User: Which surface of the target does this nanobody cover? The target is a WYL domain-containing protein from Clostridiaceae.

Target sequence: MYPQDYRRPCEVISYYKEGKVYPLKFRFYSVENAAYYVYEVEKIYYVLEEHSNGLTEKTFFVRGKRKRLKERHALYLDPRHKSWWILT

Starting nanobody: EVQLVESGGGVVQPGGSLRLSCAASGFDIFFFRMYWYRQAAGIERELIASIRVGRPPDYVDSVKGRFTISRDNSENTMYLQMNSLRAEDTGLYYCAKAPPPNARPPLPGSSGIDVWGQGTLVTVSS

Predicted complex (target, then binder):
Amino acid sequence: MYPQDYRRPCEVISYYKEGKVYPLKFRFYSVENAAYYVYEVEKIYYVLEEHSNGLTEKTFFVRGKRKRLKERHALYLDPRHKSWWILT
Amino acid sequence: EVQLVESGGGVVQPGGSLRLSCAASGFDIFFFRMYWYRQAAGIERELIASIRVGRPPDYVDSVKGRFTISRDNSENTMYLQMNSLRAEDTGLYYCAKAPPPNARPPLPGSSGIDVWGQGTLVTVSS
């Protein structure tokens, strides 16, 4: 599990097919700018799977698009709470 | 092709500072755990620091508080800031990349690394 100082909560719209999850869009709140930053997932480079204590943690390394900007992000799906995070 | 190129090594006096660079090409360092190793004469390569997104950097005890690993994803470059250098820090410094993905750091030595740089020499002498 990733430490709180190195992750931020985010919301993800995902697609499920044949028992697999694929993130399609994500957003997080920027306190610095008092705004949500909304991204479309343009590409999934790969999925990191880490196995610990009978749980599988998944991290999706993606290219997200926001307006004209393309940014690399790591989207972590916490298996315990079924919650999504952006790793920092 | 995948390459790592270290630079910034040199000769410094004890107590001095150096900043090493590791320029990567052919892959994006954002996606991988990246490592610094060093090798003194007559000793196996020693893992000294590692960095990845989402976790604090790891350091071996002998460098903790003196060395800082960092990265600039836009320049695809990893750095090692070395302060308060000592004679025992003398050696060849290598940057390294593991294949995707490993939930734990590799053991001391070269096992589990798929790409090495050529090394940059650091000499700490009075």
């Amino acid at each position: 599990m990733y430490p709180q100082d190195y992750r931020r909560p985010c919301e993800v719209i995902s697609y499920y097919k044949e028992g697999k999850v694929y993130p399609l869009k994500f957003r997080f709140y920027s306190v610095e700018n008092a705004a949500y930053y909304v991204y479309e997932v343009e590409k999934i480079y790969y999925v990191l799977e880490e196995h610990s204590n009978g749980l599988t943690e998944k991290t999706f390394f993606v290219r997200g698009k926001r307006k004209r900007l393309k940014e690399r992000h790591a989207l972590y799906l916490d298996p315990r709470h079924k919650s999504w995070w952006i790793l920092t | 092709e995948v390459q790592l190129v270290e630079s910034g090594g040199g000769v410094v006096q004890p107590g001095g500072s150096l900043r090493l660079s590791c320029a990567a090409s052919g892959f994006d360092i954002f996606f991988f755990r990246m490592y610094w190793y060093r090798q003194a004469a007559g000793i196996e390569r020693e893992l000294i620091a590692s960095i990845r997104v989402g976790r604090p950097p790891d350091y071996v005890d002998s460098v903790k508080g003196r060395f800082t690993i960092s990265r600039d994803n836009s320049e695809n470059t990893m750095y090692l800031q070395m302060n308060s250098l000592r004679a025992e820090d003398t050696g060849l410094y290598y940057c390294a990349k593991a294949p995707p993905p490993n939930a734990r750091p590799p053991l001391p030595g070269s096992s589990g690394i798929d790409v090495w740089g050529q090394g940059t020499l650091v000499t700490v002498s009075s």

Expert: It covers a largely aromatic face of the target's strands, including Tyr45, Tyr46 and Phe61, along with charged Glu50 and Arg72 and residues near both chain ends. Numbering runs sequentially along each chain, without an antibody scheme. Every structure and outcome here is computed, and none is measured.

User: Taking the starting nanobody as the baseline, what is the verdict on F31M, G54M and P57L?

Expert: Predicted to be very detrimental. In the baseline, binder Phe31 in CDR1 lies against target Tyr45, Tyr46, Phe61 and Arg72. In CDR2, Gly54 shares a backbone hydrogen bond with target Thr88, and Pro57 grazes target Tyr6. The mutant cannot be placed reliably, so the cause is unclear.

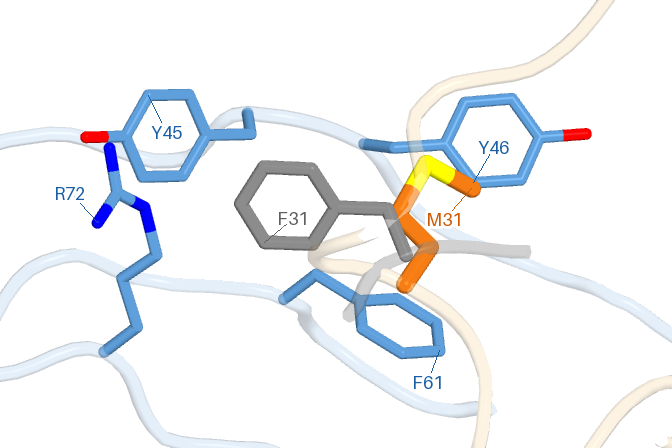
F31M is shown with target Tyr45, Tyr46, Phe61 and Arg72, the old side chain in gray, the new in orange and the target residues in blue. Only one of the repeated predictions is pictured each time, with dashes for its possible hydrogen bonds; the text follows the consensus of the predictions, so the two can differ.

User: Would a design with F31V, F32W and G54L outcompete the baseline?

Expert: No, it is predicted to lose badly. Binder Phe31 and Gly54 change again, along with Phe32, which only brushes target Tyr46. No dependable pose emerges to show what the new side chains do.

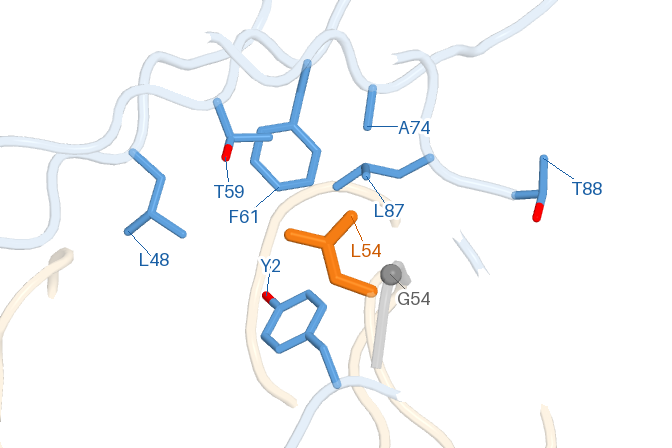
G54L is shown with target Tyr2, Phe61, Leu87 and Thr88.

User: With F30I, G54Y and P101I, does it bind less or more avidly?

Expert: Far less avidly, by prediction. Binder Phe30 normally nestles among target Phe61, Arg72, His73 and Ala74, while Pro101 in CDR3 just reaches target Leu48. The mutant's placement is again uncertain. Replacing binder Gly54 is the common thread, though always alongside other mutations.

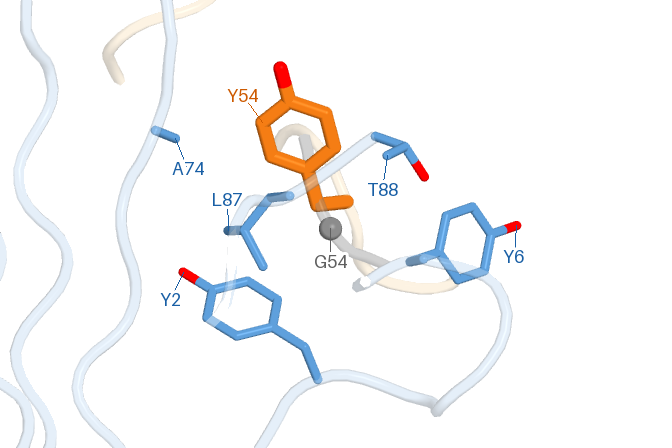
G54Y is shown with target Tyr2, Tyr6, Leu87 and Thr88.

User: Do D28E, R52Q and G54I tend to improve or spoil binding?

Expert: They spoil predicted binding severely. The baseline has salt bridges from binder Asp28 to target Arg72 and from binder Arg52 to target Glu50. Glutamate keeps its position's charge and glutamine does not, but without a trustworthy pose neither can be judged apart from the glycine replacement.

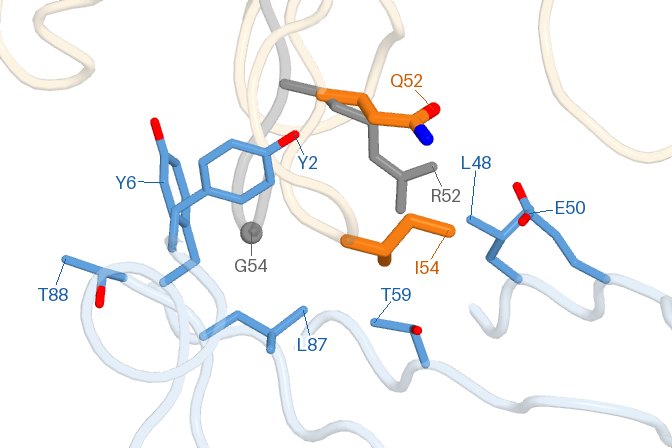
G54I and R52Q are shown with target Tyr2, Glu50, Leu87 and Thr88.

User: What happens to binding with F31I and R104K?

Expert: It is predicted to go up, and this design becomes the baseline. Binder Ile31 still rests on target Tyr46 and Phe61, but gives up phenylalanine's contacts with Tyr45 and Arg72 and its backbone hydrogen bond to Tyr46. Binder position 104 in CDR3 makes no lasting contact before or after. A compact hydrophobic side chain may suit the aromatic patch better, although the contacts alone do not explain the gain and the mutations come as a pair.

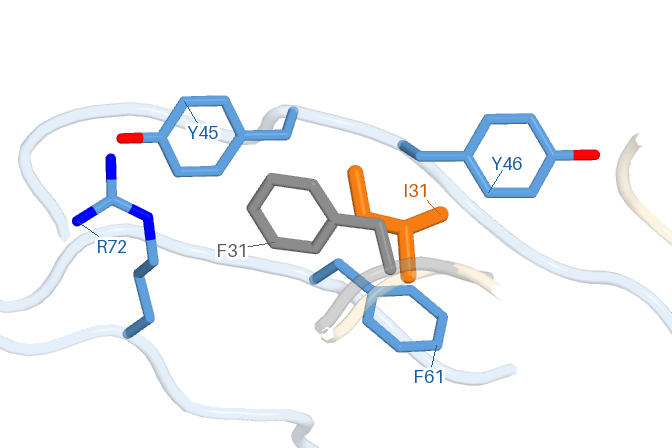
F31I is shown with target Tyr45, Tyr46, Phe61 and Arg72.

User: Is the G54W design predicted to be the better binder?

Expert: No, predicted far worse. This time binder Gly54 changes alone, and that suffices to leave the complex without a reliable pose. Its backbone bond to target Thr88 probably needs a close approach or a backbone shape that glycine allows. That would also fit the designs carrying methionine, leucine, tyrosine and isoleucine here.

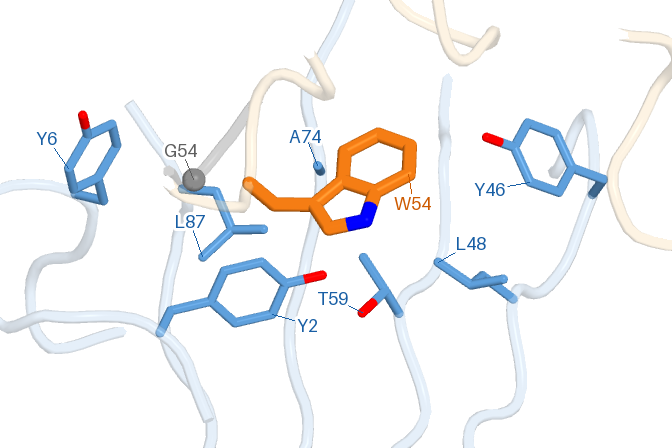
G54W is shown with target Tyr2, Tyr6, Ala74 and Leu87.

User: Verdict on I31M?

Expert: Neutral in the prediction, so isoleucine stays. Binder Met31 keeps target Phe61 and trades Tyr46 for Tyr45, while binder Arg55 gains a salt bridge to target Glu50. The patch seems to accept either aliphatic side chain.

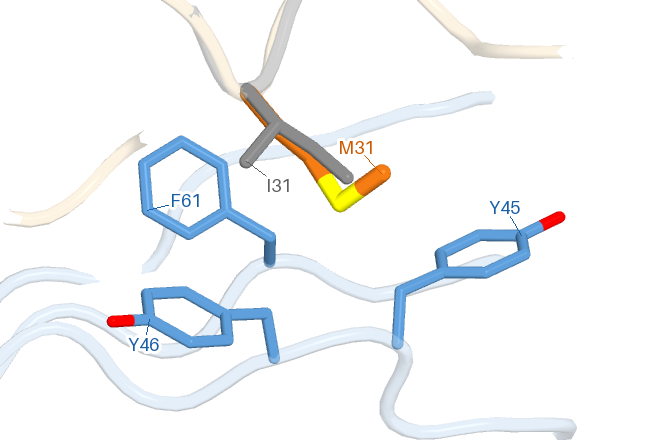
I31M is shown with target Tyr45, Tyr46 and Phe61.

User: Would D28E alone outcompete the baseline?

Expert: Yes, it is expected to, and it is carried forward. Binder Glu28 in CDR1 retains the salt bridge to target Arg72, but leans on target Tyr45 where aspartate leans on the arginine. The extra methylene plausibly lets it reach the ring while keeping the charges paired. Its earlier appearance beside R52Q and G54I shows how a useful mutation can hide in a poor combination.

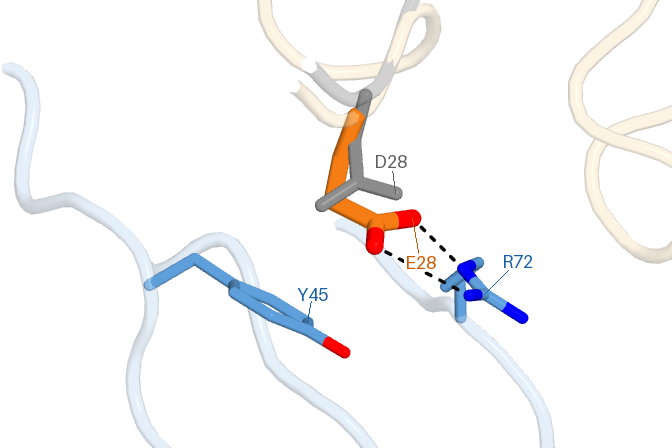
D28E is shown with target Tyr45 and Arg72.

User: Does a design with F32Y, R55G and P105D bind less or more avidly?

Expert: More avidly, as modelled, making it the new baseline. Binder positions 32 and 105 have no stable contact either way. Binder Arg55 lies against target Tyr2, whereas Gly55 only skims target Tyr6 and Thr88.

Contacts shift elsewhere too. Binder Asn102 takes over from Arg52 in hydrogen bonding to target Tyr2 and also meets target Phe61, and binder Pro101 replaces Pro100 against target Tyr46. Removing the long arginine may let CDR3 settle in, but any of the three mutations could contribute.

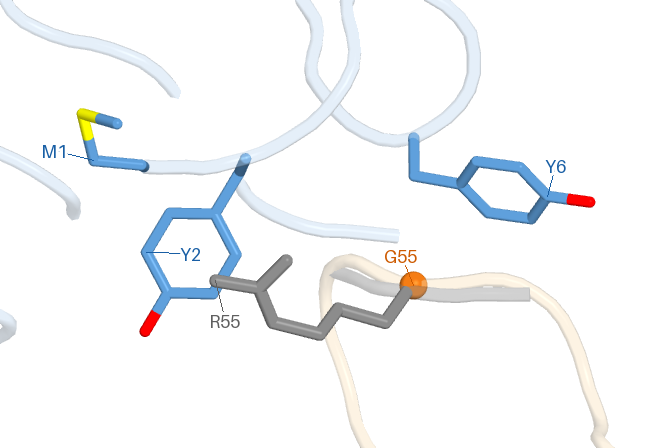
R55G is shown with target Met1, Tyr2 and Tyr6.

User: Do I31V, P57T and P101E improve or spoil binding?

Expert: They are predicted to spoil it. Binder Val31 keeps isoleucine's partners, and Thr57 loses only a faint touch on target Tyr6. Binder Glu101 loses proline's contact with target Tyr46, and binder Asn102 lets go of target Tyr2 and Phe61. Binder Pro100 and Lys104 gain packing against target Tyr46 and Glu50, respectively. A charge may suit the aromatic surface less than proline's ring does, though that mutation is not isolated.

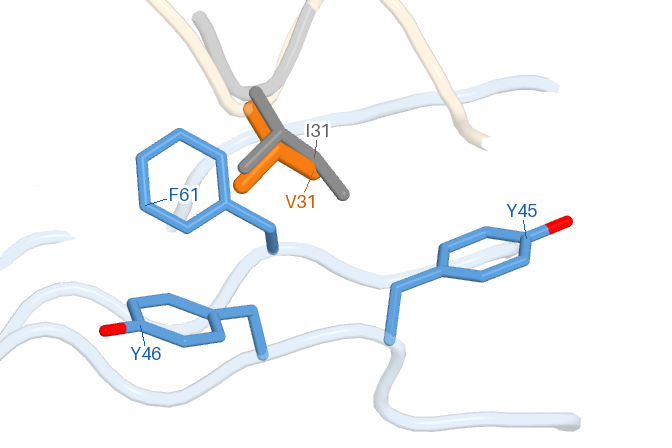
I31V is shown with target Tyr45, Tyr46 and Phe61.

User: What happens to binding with K104R and G109S?

Expert: Predicted binding stays put, as does the baseline. Binder Lys104 by now forms a salt bridge with target Glu50, and arginine preserves it, so either positive side chain seems to serve. Binder position 109 makes no persistent contact in either form.

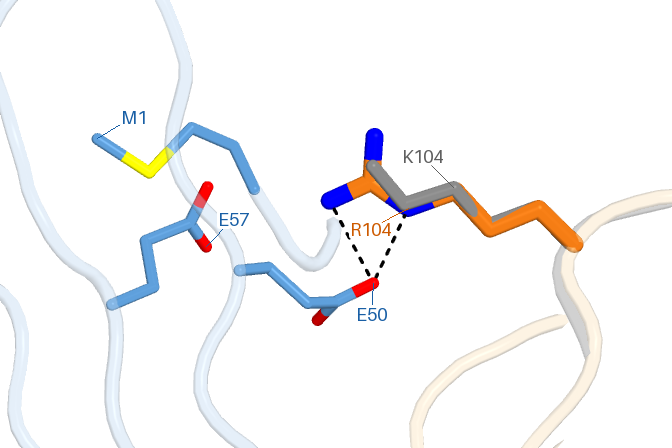
K104R is shown with target Met1, Glu50 and Glu57.

User: Is a design with I31F, P56L and P101W predicted to be the better binder?

Expert: No, predicted much worse. In the baseline, binder Ile31 sits on target Tyr46 and Phe61, binder Pro56 on target Tyr6, and binder Pro101 on target Tyr46. Enlarging all three might crowd the interface, but no credible pose is available to confirm it.

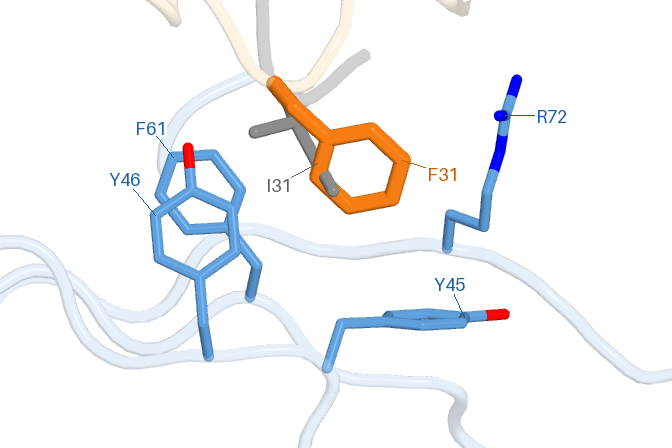
I31F is shown with target Tyr45, Tyr46, Phe61 and Arg72.

User: Verdict on E28D, I31F and A103G?

Expert: Strongly detrimental, as computed. Binder Asp28 and Phe31 recover their starting contacts, Gly103 adds a backbone hydrogen bond to target Glu49, and binder Arg52 regains its bridge to target Glu50. However, binder positions 28 and 30 lose target Tyr45, and binder Asn102 loses target Tyr2 and Phe61. Added polar bonds need not improve a design when other contacts go.

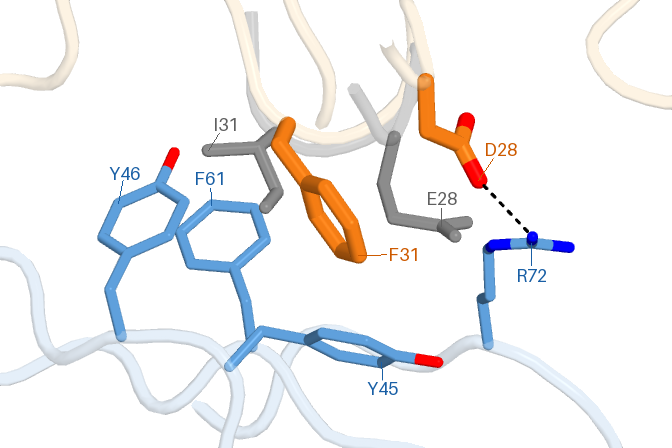
I31F and E28D are shown with target Tyr45, Tyr46, Phe61 and Arg72.

User: Would E28D with G55R outcompete the baseline?

Expert: No, it is predicted to lose by a wide margin. Binder Asp28 holds target Arg72 but loses Tyr45. Binder Arg55 hydrogen bonds to the backbone of target Met1 and lies on target Tyr2, which binder Arg52 no longer contacts. Undoing the favorable D28E probably costs something, while the arginine's share is uncertain.

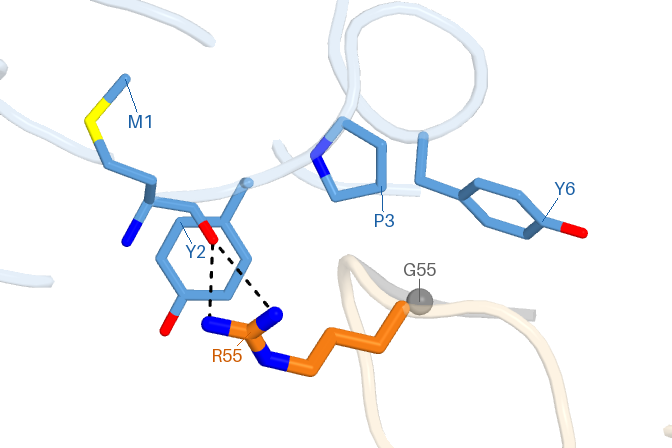
G55R is shown with target Met1, Tyr2, Pro3 and Tyr6.

User: With D58Y, A103P and L107G, does it bind less or more avidly?

Expert: About equally avidly in the prediction, so the baseline stands. Binder position 58 in CDR2 and positions 103 and 107 in CDR3 have no sustained contact before or after, which fits the lack of effect.

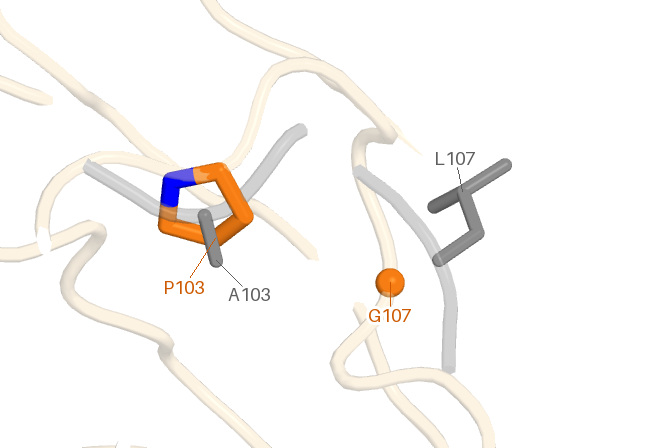
A103P and L107G are shown, with no target residue near enough to draw.

User: Do F30M and R52G tend to improve or spoil binding?

Expert: They are expected to spoil it greatly. Binder Met30 keeps target Phe61, Arg72 and His73 but loses Tyr45. Binder Gly52 gives up arginine's contact with target Tyr2 and merely grazes Thr88, and binder Asn102 leaves target Phe61. Both mutations thin the packing against aromatic rings, so either could be responsible.

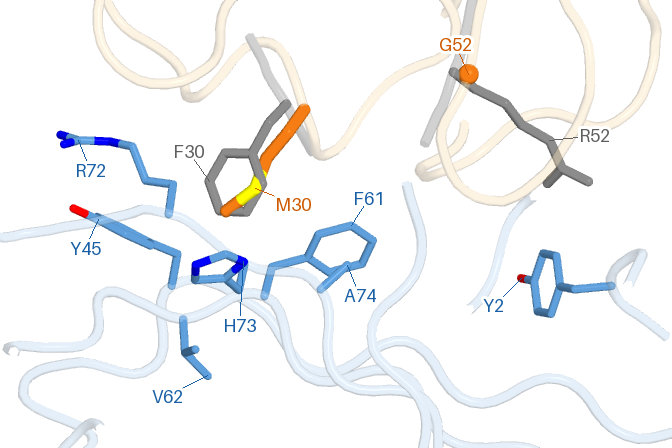
F30M and R52G are shown with target Tyr2, Tyr45, Phe61, Arg72 and His73.

User: What happens to binding with F30Y, I31F and K104Q?

Expert: Predicted binding drops sharply. Binder Tyr30 gains a hydrogen bond to the backbone of target Ala74 but, like binder Glu28, loses target Tyr45. Binder Phe31 picks up that ring and a backbone bond to target Tyr46. Uncharged binder Gln104 loses the bridge to target Glu50, and binder Asn102 again loses its partners. Phenylalanine at 31 may compete with its neighbors for target Tyr45, but the three effects cannot be separated.

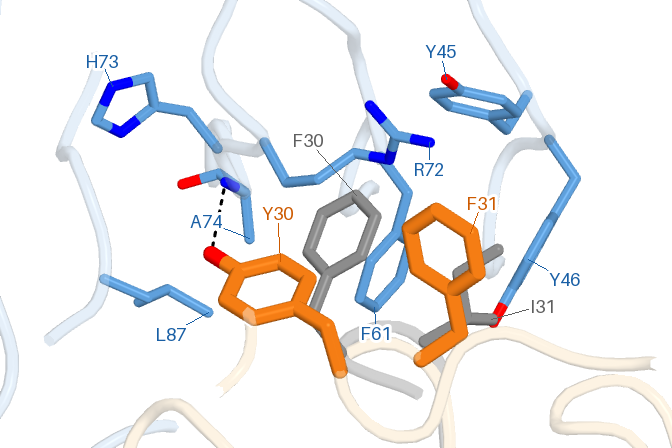
F30Y and I31F are shown with target Tyr45, Tyr46, Phe61 and Ala74.

User: Which design comes out best overall?

Expert: The one carrying D28E, F31I, F32Y, R55G, R104K and P105D. It is predicted to bind far better than the start, and its interface is modelled with confidence.

Final sequence: EVQLVESGGGVVQPGGSLRLSCAASGFEIFIYRMYWYRQAAGIERELIASIRVGGPPDYVDSVKGRFTISRDNSENTMYLQMNSLRAEDTGLYYCAKAPPPNAKDPLPGSSGIDVWGQGTLVTVSS

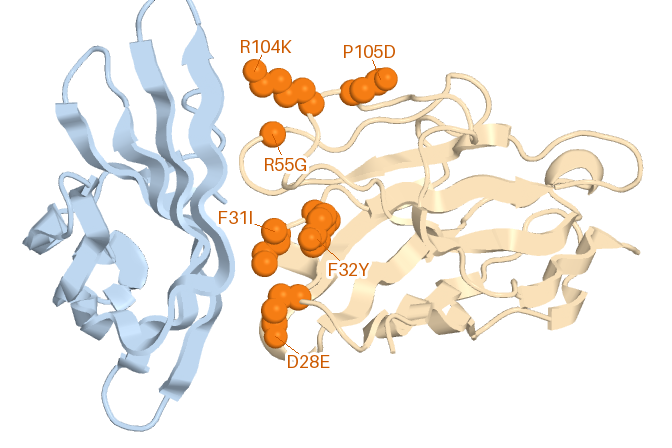
The whole final complex is shown with the target in pale blue, the binder in pale orange and the side chains that differ from the start as orange spheres.

User: What does this target want from a binder?

Expert: In CDR1, the predictions favor glutamate at 28, reaching target Arg72 and Tyr45, and phenylalanine at 30, among target Tyr45, Phe61, Arg72 and His73. At binder position 31 they favor an aliphatic side chain, isoleucine or methionine, against target Phe61.

In CDR2, they favor Gly54 for its backbone bond to target Thr88. Around it, the best design has binder Arg52 on target Tyr2, hydrophobic Val53 on target Phe61, Ala74 and Leu87, and binder Pro56 on target Tyr6. In CDR3, they favor Pro101 on target Tyr46, binder Asn102 at target Tyr2 and Phe61, and lysine or arginine at 104 facing target Glu50.

The clearest thing to avoid is a bulky residue at binder position 54, and aspartate at 28 is less favored than glutamate. Designs with phenylalanine at 31, arginine at 55, or replacements for binder Phe30, Arg52 or Pro101 also fare worse in the predictions, though that evidence comes only from combined mutations.